# Redesigning a minibinder for cysteine dioxygenase

The target is cysteine dioxygenase from Dermacoccaceae.

Target sequence: MSTPSVSSLGIRDFTAEQLVRIARLFASDDSHAGQVDLSVTERQRIPLDSTEHLEVWLMVWPVGSSTGWHDHGQAAGAYVVVTGELIEESRRGGSADDHLLGKGEERAFGPGHIHNMTNVGDTPALTVHAYSPGLTEMTPYELVDGRLVPVNPKH

Starting binder: LFGPGMSYREEALEIFDALLSLDRAVRRRDGADSEQARKADRIIRRVIKAVQNRREDESVYREVMRRYDRFLRER

Here is the predicted structure of the unmutated complex.
């Protein structure tokens, strides 16, 4: 069964494959990395710009900082590590599905992905993230006895 | 994914064309002066800057600019 690649009647969101290419393209621009203050003490999210169909963010990760468990609603996403070392924790079928990532490494994910990202390196980290469609709702989760439980579900 | 790797040129041009297509579609849906059209324009300009700042690939920048000039004339 084939899926149509292009709709003639509407605006399409980007695929996860396109999102990783977008993140990689933005990550190759060294001018942003050279102007970011890597000595900050709290995690930073710096918007590069956004539309309903695409958001791109530059993120700064102090040592030991993390996102906490969260989803991205209806959005697919991708990111590229510019510098530093992060772990992405996720769950799949009740089992851990963790990935350690360093400079130049990347991940992509579909809608409904729940993860927790942490800087596990000895230096601040910098990443570029792309999402499609633009982020609207993200639900935080707590890991309780191996299960991801929503903390404050939104309507 | 074991598909053939893309060069920087191929990736940059593919993404740039996809962003131009998004801009055309948003302008058609919401109008040329809409908030979404302005946001799409800003993303396109940021990609142009990213390509320009990668000085090793001046030919990619020239091709991006040729496509952008054509897009501006046609919209």
């Amino acid at each position: 069964m084939s899926t149509p690649s292009v709709s003639s009647l509407g605006i399409r969101d980007f695929t996860a494959e396109q999102l990783v290419r977008i993140a990689r393209l933005f990550a190759s621009d060294d001018s942003h990395a050279g102007q970011v203050d890597l000595s900050v003490t709290e995690r930073q999210r710096i918007p590069l710009d956004s539309t309903e169909h695409l958001e791109v963010w530059l993120m700064v990760w102090p040592v030991g900082s993390s996102t906490g468990w969260h989803d991205h609603g209806q959005a697919a996403g991708a990111y590229v590590v510019v510098t530093g070392e992060l772990i992405e924790e996720s769950r799949r079928g009740g089992s851990a599905d963790d990935h350690l990532l360093g400079k130049g490494e990347e991940r992509a994910f579909g809608p409904g992905h729940i993860h927790n990202m942490t800087n596990v390196g000895d230096t601040p980290a910098l990443t570029v993230h792309a999402y499609s469609p633009g982020l609207t709702e993200m639900t935080p989760y707590e890991l309780v006895d191996g299960r991801l439980v929503p903390v404050n579900p939104k309507h | 994914l074991f598909g053939p790797g893309m060069s920087y040129r191929e990736e940059a041009l593919e993404i740039f064309d996809a962003l131009l297509s998004l801009d055309r579609a948003v302008r058609r849906r919401d109008g040329a002066d809409s908030e979404q059209a302005r946001k799409a324009d800003r993303i396109i300009r940021r990609v142009i800057k990213a390509v320009q700042n990668r000085r090793e690939d001046e030919s990619v920048y020239r091709e991006v600019m040729r496509r952008y000039d054509r897009f501006l004339r046609e919209r």

Every structure and binding outcome here is a computer prediction, not a measurement.

## The first helix and the target's N-terminal loop

Problem: Binder A25, in the first helix, rests against I11 in a target loop. What does the larger side chain of A25V do there?

Solution: The mutant ranks lower, so the starting design remains the baseline, the design to beat. Valine still meets target I11 but finds no new partner, and binder R42 stops packing against target D49. The branched side chain may be too bulky for this spot.

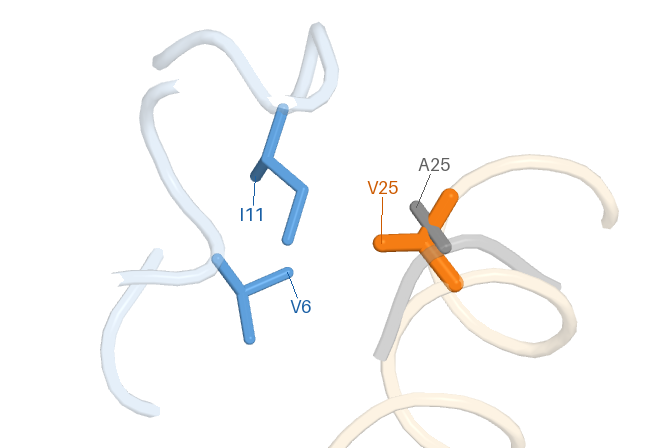
A25V beside target V6 and I11, with the old side chain in gray, the new one in orange and target residues in blue. Here and below, any dashes link polar atoms that lie close in one sampled model; only those that persist from model to model count as bonds in the text.

Problem: What if A25G removes the methyl group that touches target I11?

Solution: This is a predicted gain, and A25G enters the baseline. Glycine only grazes target L9 and I11, but binder R28 now reaches L9, perhaps because the helix can sit closer to the loop. Binder R42 again loses its packing with target D49, so that loss cannot explain the opposite outcomes.

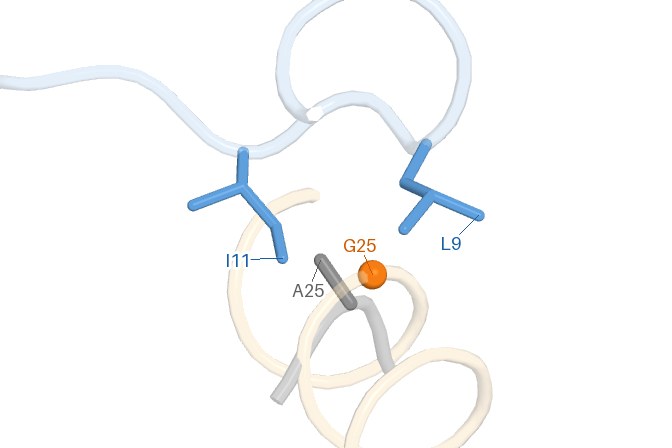
A25G beside target L9 and I11.

Problem: Binder L19, in the first helix, lies against the ring of target F14. How does the small, polar substitution L19S fare?

Solution: It is predicted to bind far worse and is dropped. Serine makes no lasting target contact, and the second helix shifts its contacts, gaining some while binder V47 leaves target F26. Losing the hydrophobic cover over target F14 probably unsettles the wider interface.

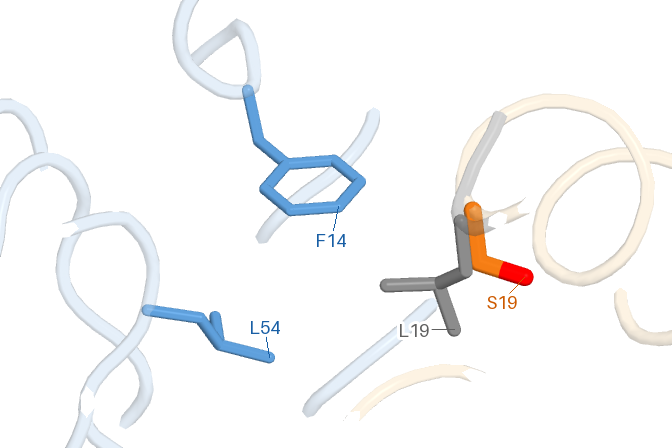
L19S with target F14 and L54.

Problem: Binder G25 skims target L9 and I11, while V47, in the binder's second helix, meets target F26. What happens with G25M and V47I together?

Solution: The pair ranks far lower, and the baseline stands. Methionine touches target I11 and isoleucine spans target L25 and F26, but binder R28 and R29 both lose target L9. Extra bulk may prop the surfaces apart, though either substitution could be responsible.

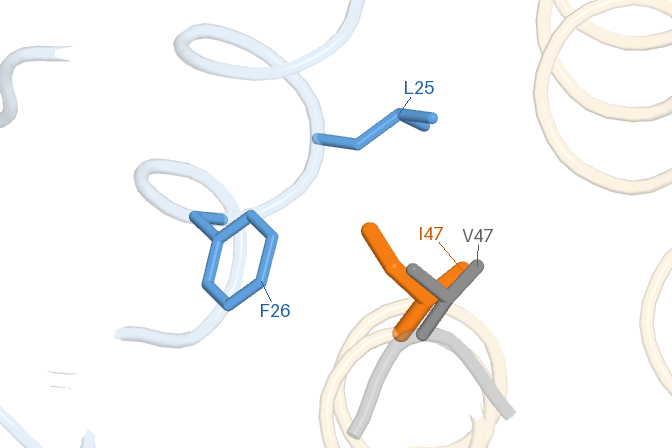
V47I with target L25 and F26.

## Polar contacts along both helices

Problem: Binder E14 forms a salt bridge with target R21, and A40, in the binder's second helix, brushes target T51. What do E14Y and A40Y bring?

Solution: They bring a predicted loss, and neither is kept. Binder Y14 leans on target Q18, while binder Y40 hydrogen-bonds to target T51 and the backbone of H53. These additions may not repay the missing salt bridge, although the two effects cannot be separated.

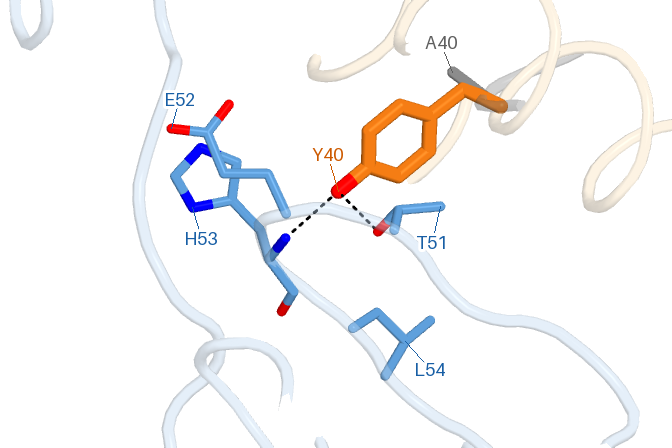
A40Y among target T51, E52, H53 and L54.

Problem: Binder E11 lies along target R21 and pairs with R24, while binder N53 hydrogen-bonds to target D29. How do E11L and N53E compare with the baseline?

Solution: The mutant comes out far behind in the prediction and is discarded. Leucine keeps the contact with target R21 but cannot form the salt bridge, and binder E53 puts a negative charge beside acidic target D29. Both changes plausibly hurt, despite a new hydrogen bond from binder R46 to target H32.

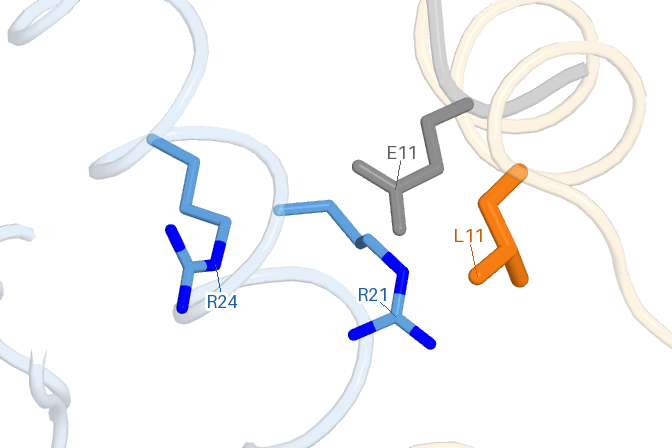
E11L with target R21 and R24.

Problem: Binder K39, in the second helix, sits against T51 on a target strand. Does K39L change anything?

Solution: The ranking is about level, so the baseline keeps lysine. Leucine makes only glancing contact with target S50 and T51, which suggests that little depends on a positive charge here.

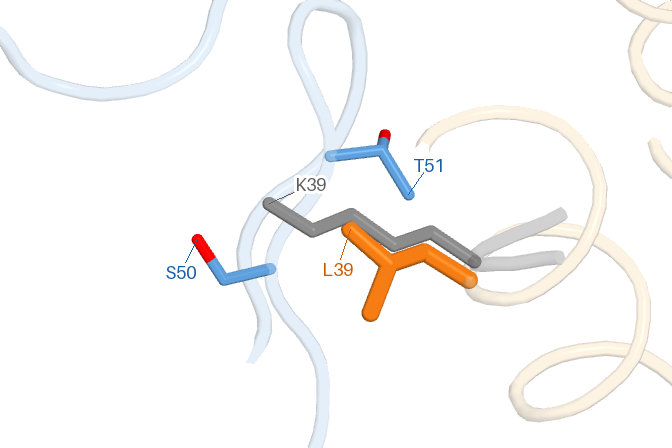
K39L beside target S50 and T51.

## The binding face of the first helix

Problem: Binder G25 lightly touches target L9 and I11, and its neighbor V26 rests on I11. What follows from G25L with V26W?

Solution: The result is a large predicted loss, and both are rejected. The binder can no longer be placed reliably on the target, so there are no new contacts to interpret. Crowding at the loop is a reasonable guess, given the valine and methionine mutants at position 25.

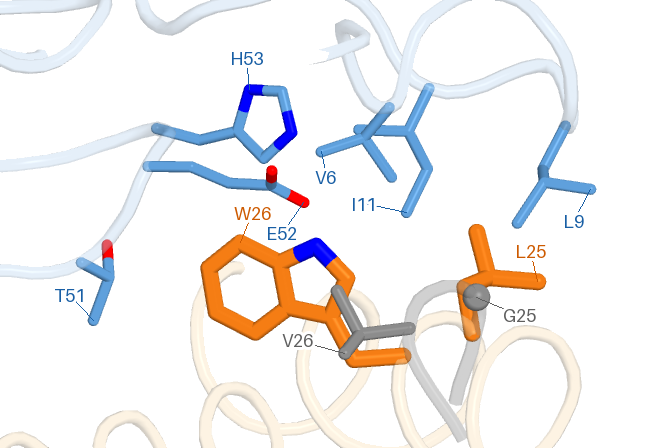
V26W and G25L with target V6, L9, I11, T51, E52 and H53.

Problem: Binder Y8 contacts target L25, and binder A18 just reaches target F14 and Q18. How does enlarging both, with Y8W and A18V, turn out?

Solution: The mutant underperforms badly in silico and is set aside. Tryptophan still meets target L25, and valine settles against target F14. These contacts do not explain the drop.

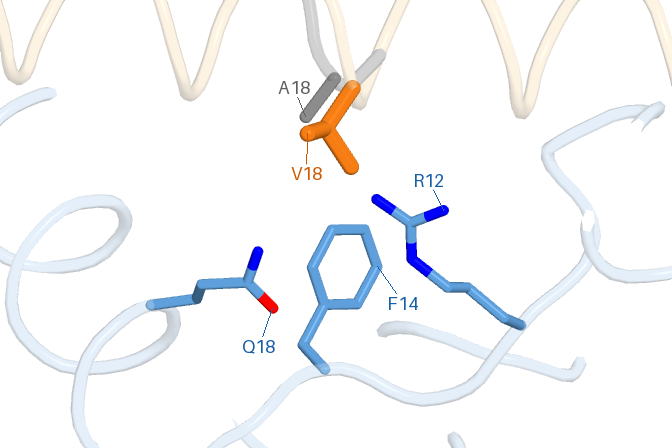
A18V near target R12, F14 and Q18.

Problem: Binder Y8 lies on target L25, and binder E11 engages target R21 and R24. What if Y8S removes one aromatic side chain while E11W adds another?

Solution: This design ranks lower, leaving the baseline unchanged. Serine has no stable partner, and tryptophan lies across target E17 and R21. The salt bridges to target R21 and R24 both disappear, as does the contact between binder I15 and target L25. Those losses probably outweigh the new packing.

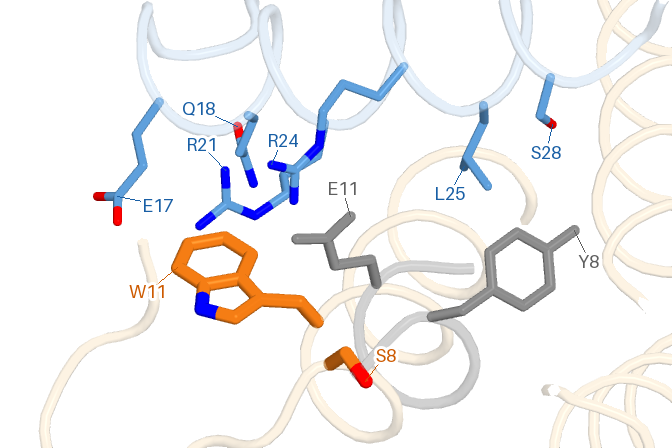
E11W and Y8S with target E17, Q18, R21, R24, L25 and S28.

Problem: Binder E14 pairs with target R21, and binder R28 leans on target L9. What is the effect of removing both charges with E14L and R28A?

Solution: The mutant is predicted to bind worse and is not carried forward. Each new side chain only grazes the old partner. As in the E14Y mutant, a broken salt bridge may contribute, but again a second substitution clouds the cause.

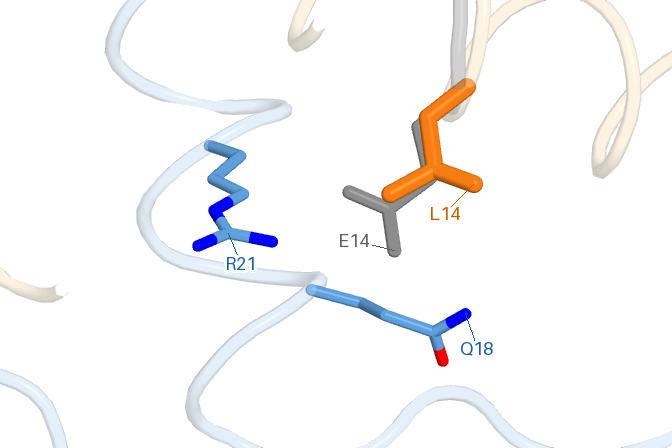
E14L beside target Q18 and R21.

## The second helix and the edges of the interface

Problem: Binder G25 skims target L9 and I11, while binder Q36 hydrogen-bonds to the backbone of target E52. Where do G25A and Q36G leave the design?

Solution: It comes out behind in the prediction, so neither stays. Alanine touches target I11, binder R28 loses target L9, and binder G36 has no lasting contact. The missing hydrogen bond is a plausible cost, and glycine may also loosen the second helix.

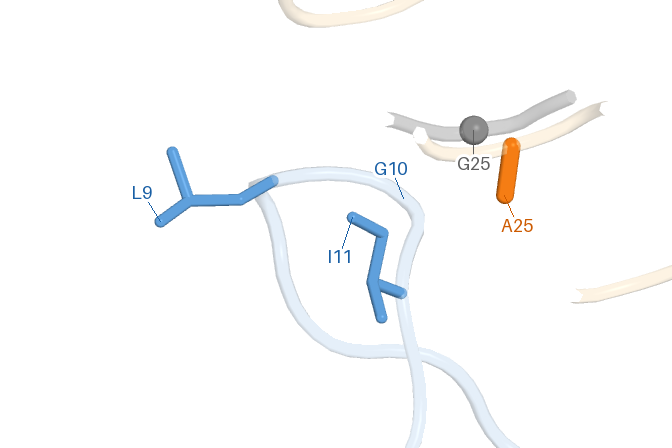
G25A with target L9, G10 and I11.

Problem: Binder L1, at the tip of the chain, has no regular target contact, and binder V47 sits on target F26. What comes of L1S with V47A?

Solution: The mutant outperforms the baseline in silico, and both substitutions join A25G. Serine remains off the interface, alanine still reaches target F26, and binder R42 replaces R46 in packing against target D49. A smaller residue at 47 may fit more comfortably, consistent with the V47I mutant, but a contribution from L1S cannot be excluded.

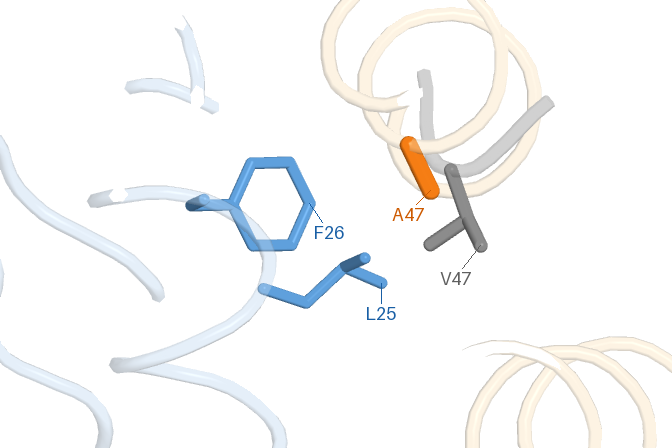
V47A with target L25 and F26.

Problem: Binder E11 forms a salt bridge with target R24, and binder R28 contacts target L9. How does the complex respond to E11R and R28Y?

Solution: It ranks far lower, and the pair is dropped. The binder adopts a different pose in which neither new residue holds on to the target. Putting a positive charge near target R21 and R24 could repel the first helix, though the tyrosine may also play a part.

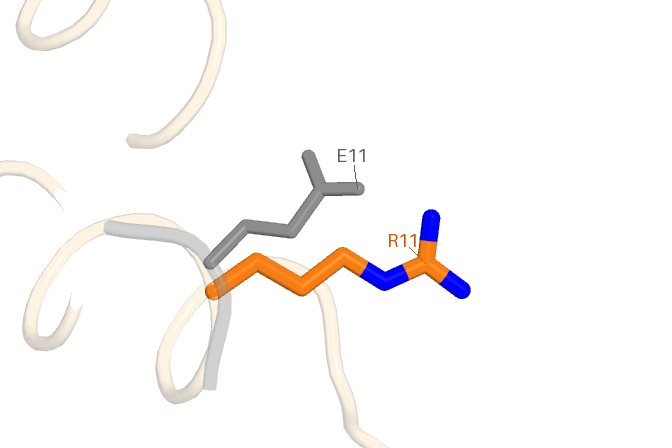
E11R, with the old binder laid onto the new pose and no target residue close enough to draw.

Problem: Binder R54, in the loop after the second helix, brushes target S28 and D30. Binder D57, in the third helix, has no steady partner on the target. What do R54S and D57H do?

Solution: Together they rank higher, and both enter the baseline. Serine nestles against target S28, while histidine stays out of contact. Binder Y8 gains a hydrogen bond to target S28, binder I43 reaches target S50, and the backbones of binder N53 and target D30 form a hydrogen bond. The shorter side chain at 54 may let the loop settle closer, although it is not tested alone.

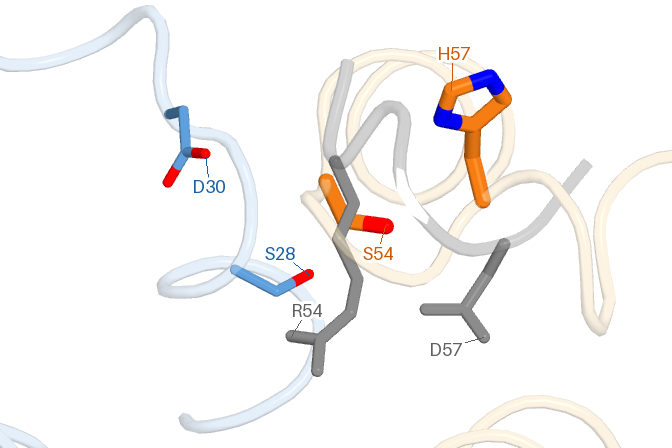
R54S and D57H with target S28 and D30.

Problem: Binder G25 sits lightly on target L9 and I11, and binder K49, in the second helix, just reaches target D29 and Q35. What about G25A with K49R?

Solution: The prediction is essentially a tie, and the baseline is retained. Alanine meets target I11, while arginine only skims target D29. Either glycine's earlier advantage depends on the rest of the design, or K49R offsets a cost of alanine.

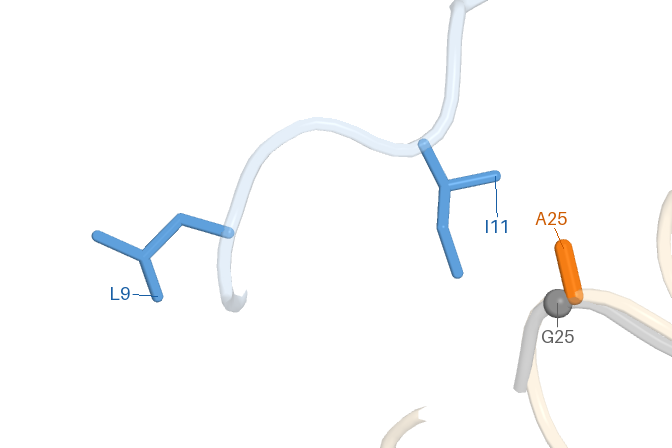
G25A beside target L9 and I11.

Problem: Binder K39 now rests on target S50, and binder N53 hydrogen-bonds to target D29 and the backbone of D30. How do K39R and N53S fare?

Solution: The mutant is predicted to bind about as well, and is not adopted. Arginine adds hydrogen bonds to target S50. Serine loses the hydrogen bond to target D29 but keeps the backbone link, while binder K49 picks up target D29 and S31. These polar gains and losses may roughly cancel.

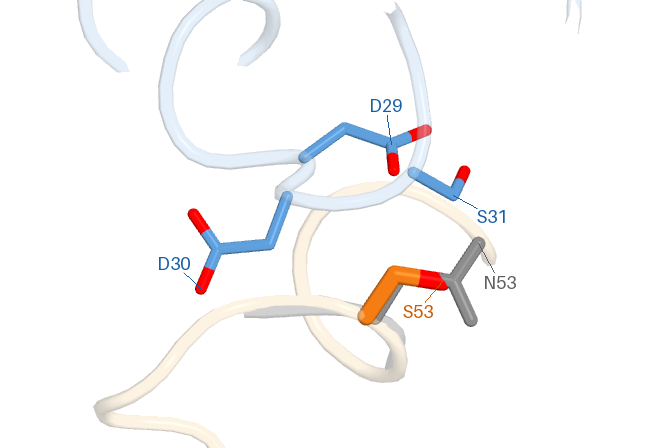
N53S with target D29, D30 and S31.

Problem: Binder Q36 lies against target T51 and E52 and hydrogen-bonds to the latter's backbone, while binder S54 touches target S28. What happens with the branched side chains of Q36V and S54T?

Solution: A large predicted loss rules out the pair. Threonine still contacts target S28, but valine scarcely reaches target T51. Binder R29 also loses its hydrogen bond to target H53, and binder R55 its salt bridge with target D30. As in the Q36G mutant, the loss of glutamine's reach and hydrogen bond is a likely contributor.

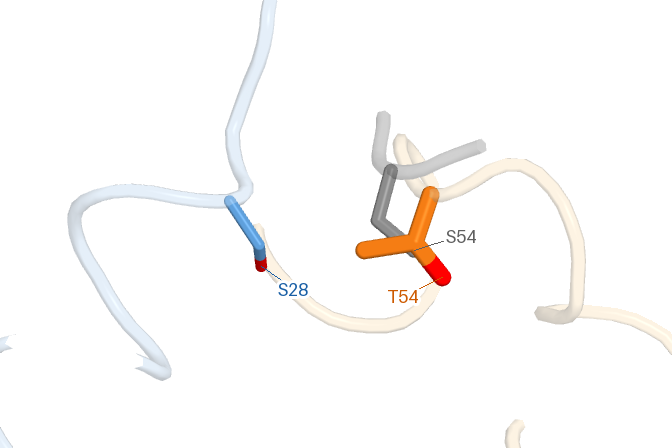
S54T beside target S28.

Problem: Binder Y8 touches and hydrogen-bonds to target S28, and binder K39 lies against target S50. What is the result of Y8N with K39W?

Solution: The mutant underperforms in silico, so the baseline holds. Tryptophan spreads along the target strand from P47 to S50, but asparagine makes no lasting contact. Binder I15 loses target L25, as it does in the Y8S mutant, and binder R42 loses its salt bridge with target D49. The broad new contact apparently cannot make up for these losses.

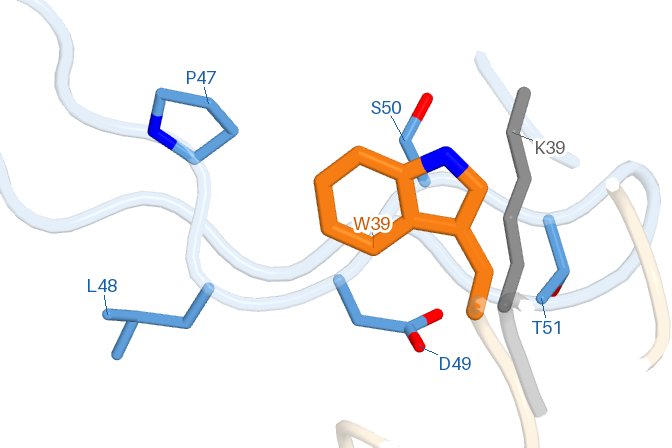
K39W along target P47, L48, D49, S50 and T51.

## The whole interface

The best design carries L1S, A25G, V47A, R54S and D57H. It ranks far higher than the starting binder, and its interface is predicted with confidence.

Final binder: SFGPGMSYREEALEIFDALLSLDRGVRRRDGADSEQARKADRIIRRAIKAVQNSREHESVYREVMRRYDRFLRER

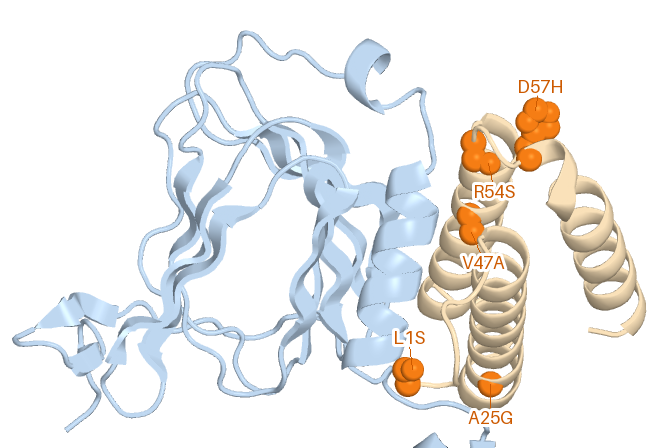
The final complex, with the target in pale blue, the binder in pale orange and side chains that differ from the start as orange spheres.

The predictions favor a hydrophobic center with small residues nearby. Binder I15 covers target I22 and L25, binder L22 meets target F14, and binder I43 meets target L54, though none of these three is varied. The direct evidence comes from binder position 19, where leucine far outranks serine, and position 25, which favors glycine and can tolerate alanine. Alanine at 47 and serine at 54 also appear to suit target F26 and S28, although each arrives with a second substitution.

Around that center, the predictions favor specific polar partners. Binder E11 and E14 supply negative charges for target R24 and R21, while binder R29, R42, R46 and R55 face the target's acidic E52, D49 and D30. Tyrosine at binder position 8 and glutamine at 36 provide hydrogen bonds, and every mutant that replaces either ranks lower, always as part of a pair. Binder position 39 is more forgiving, accepting leucine or, alongside N53S, arginine.

The changes to avoid, by these predictions, are bulk beside target L9 and I11, a small polar residue at binder position 19, the loss of the glutamates facing the target's arginines, and like charges next to target R24 or D29. Close fit and matched charges appear to count for more on this surface than the extra contacts of a large side chain.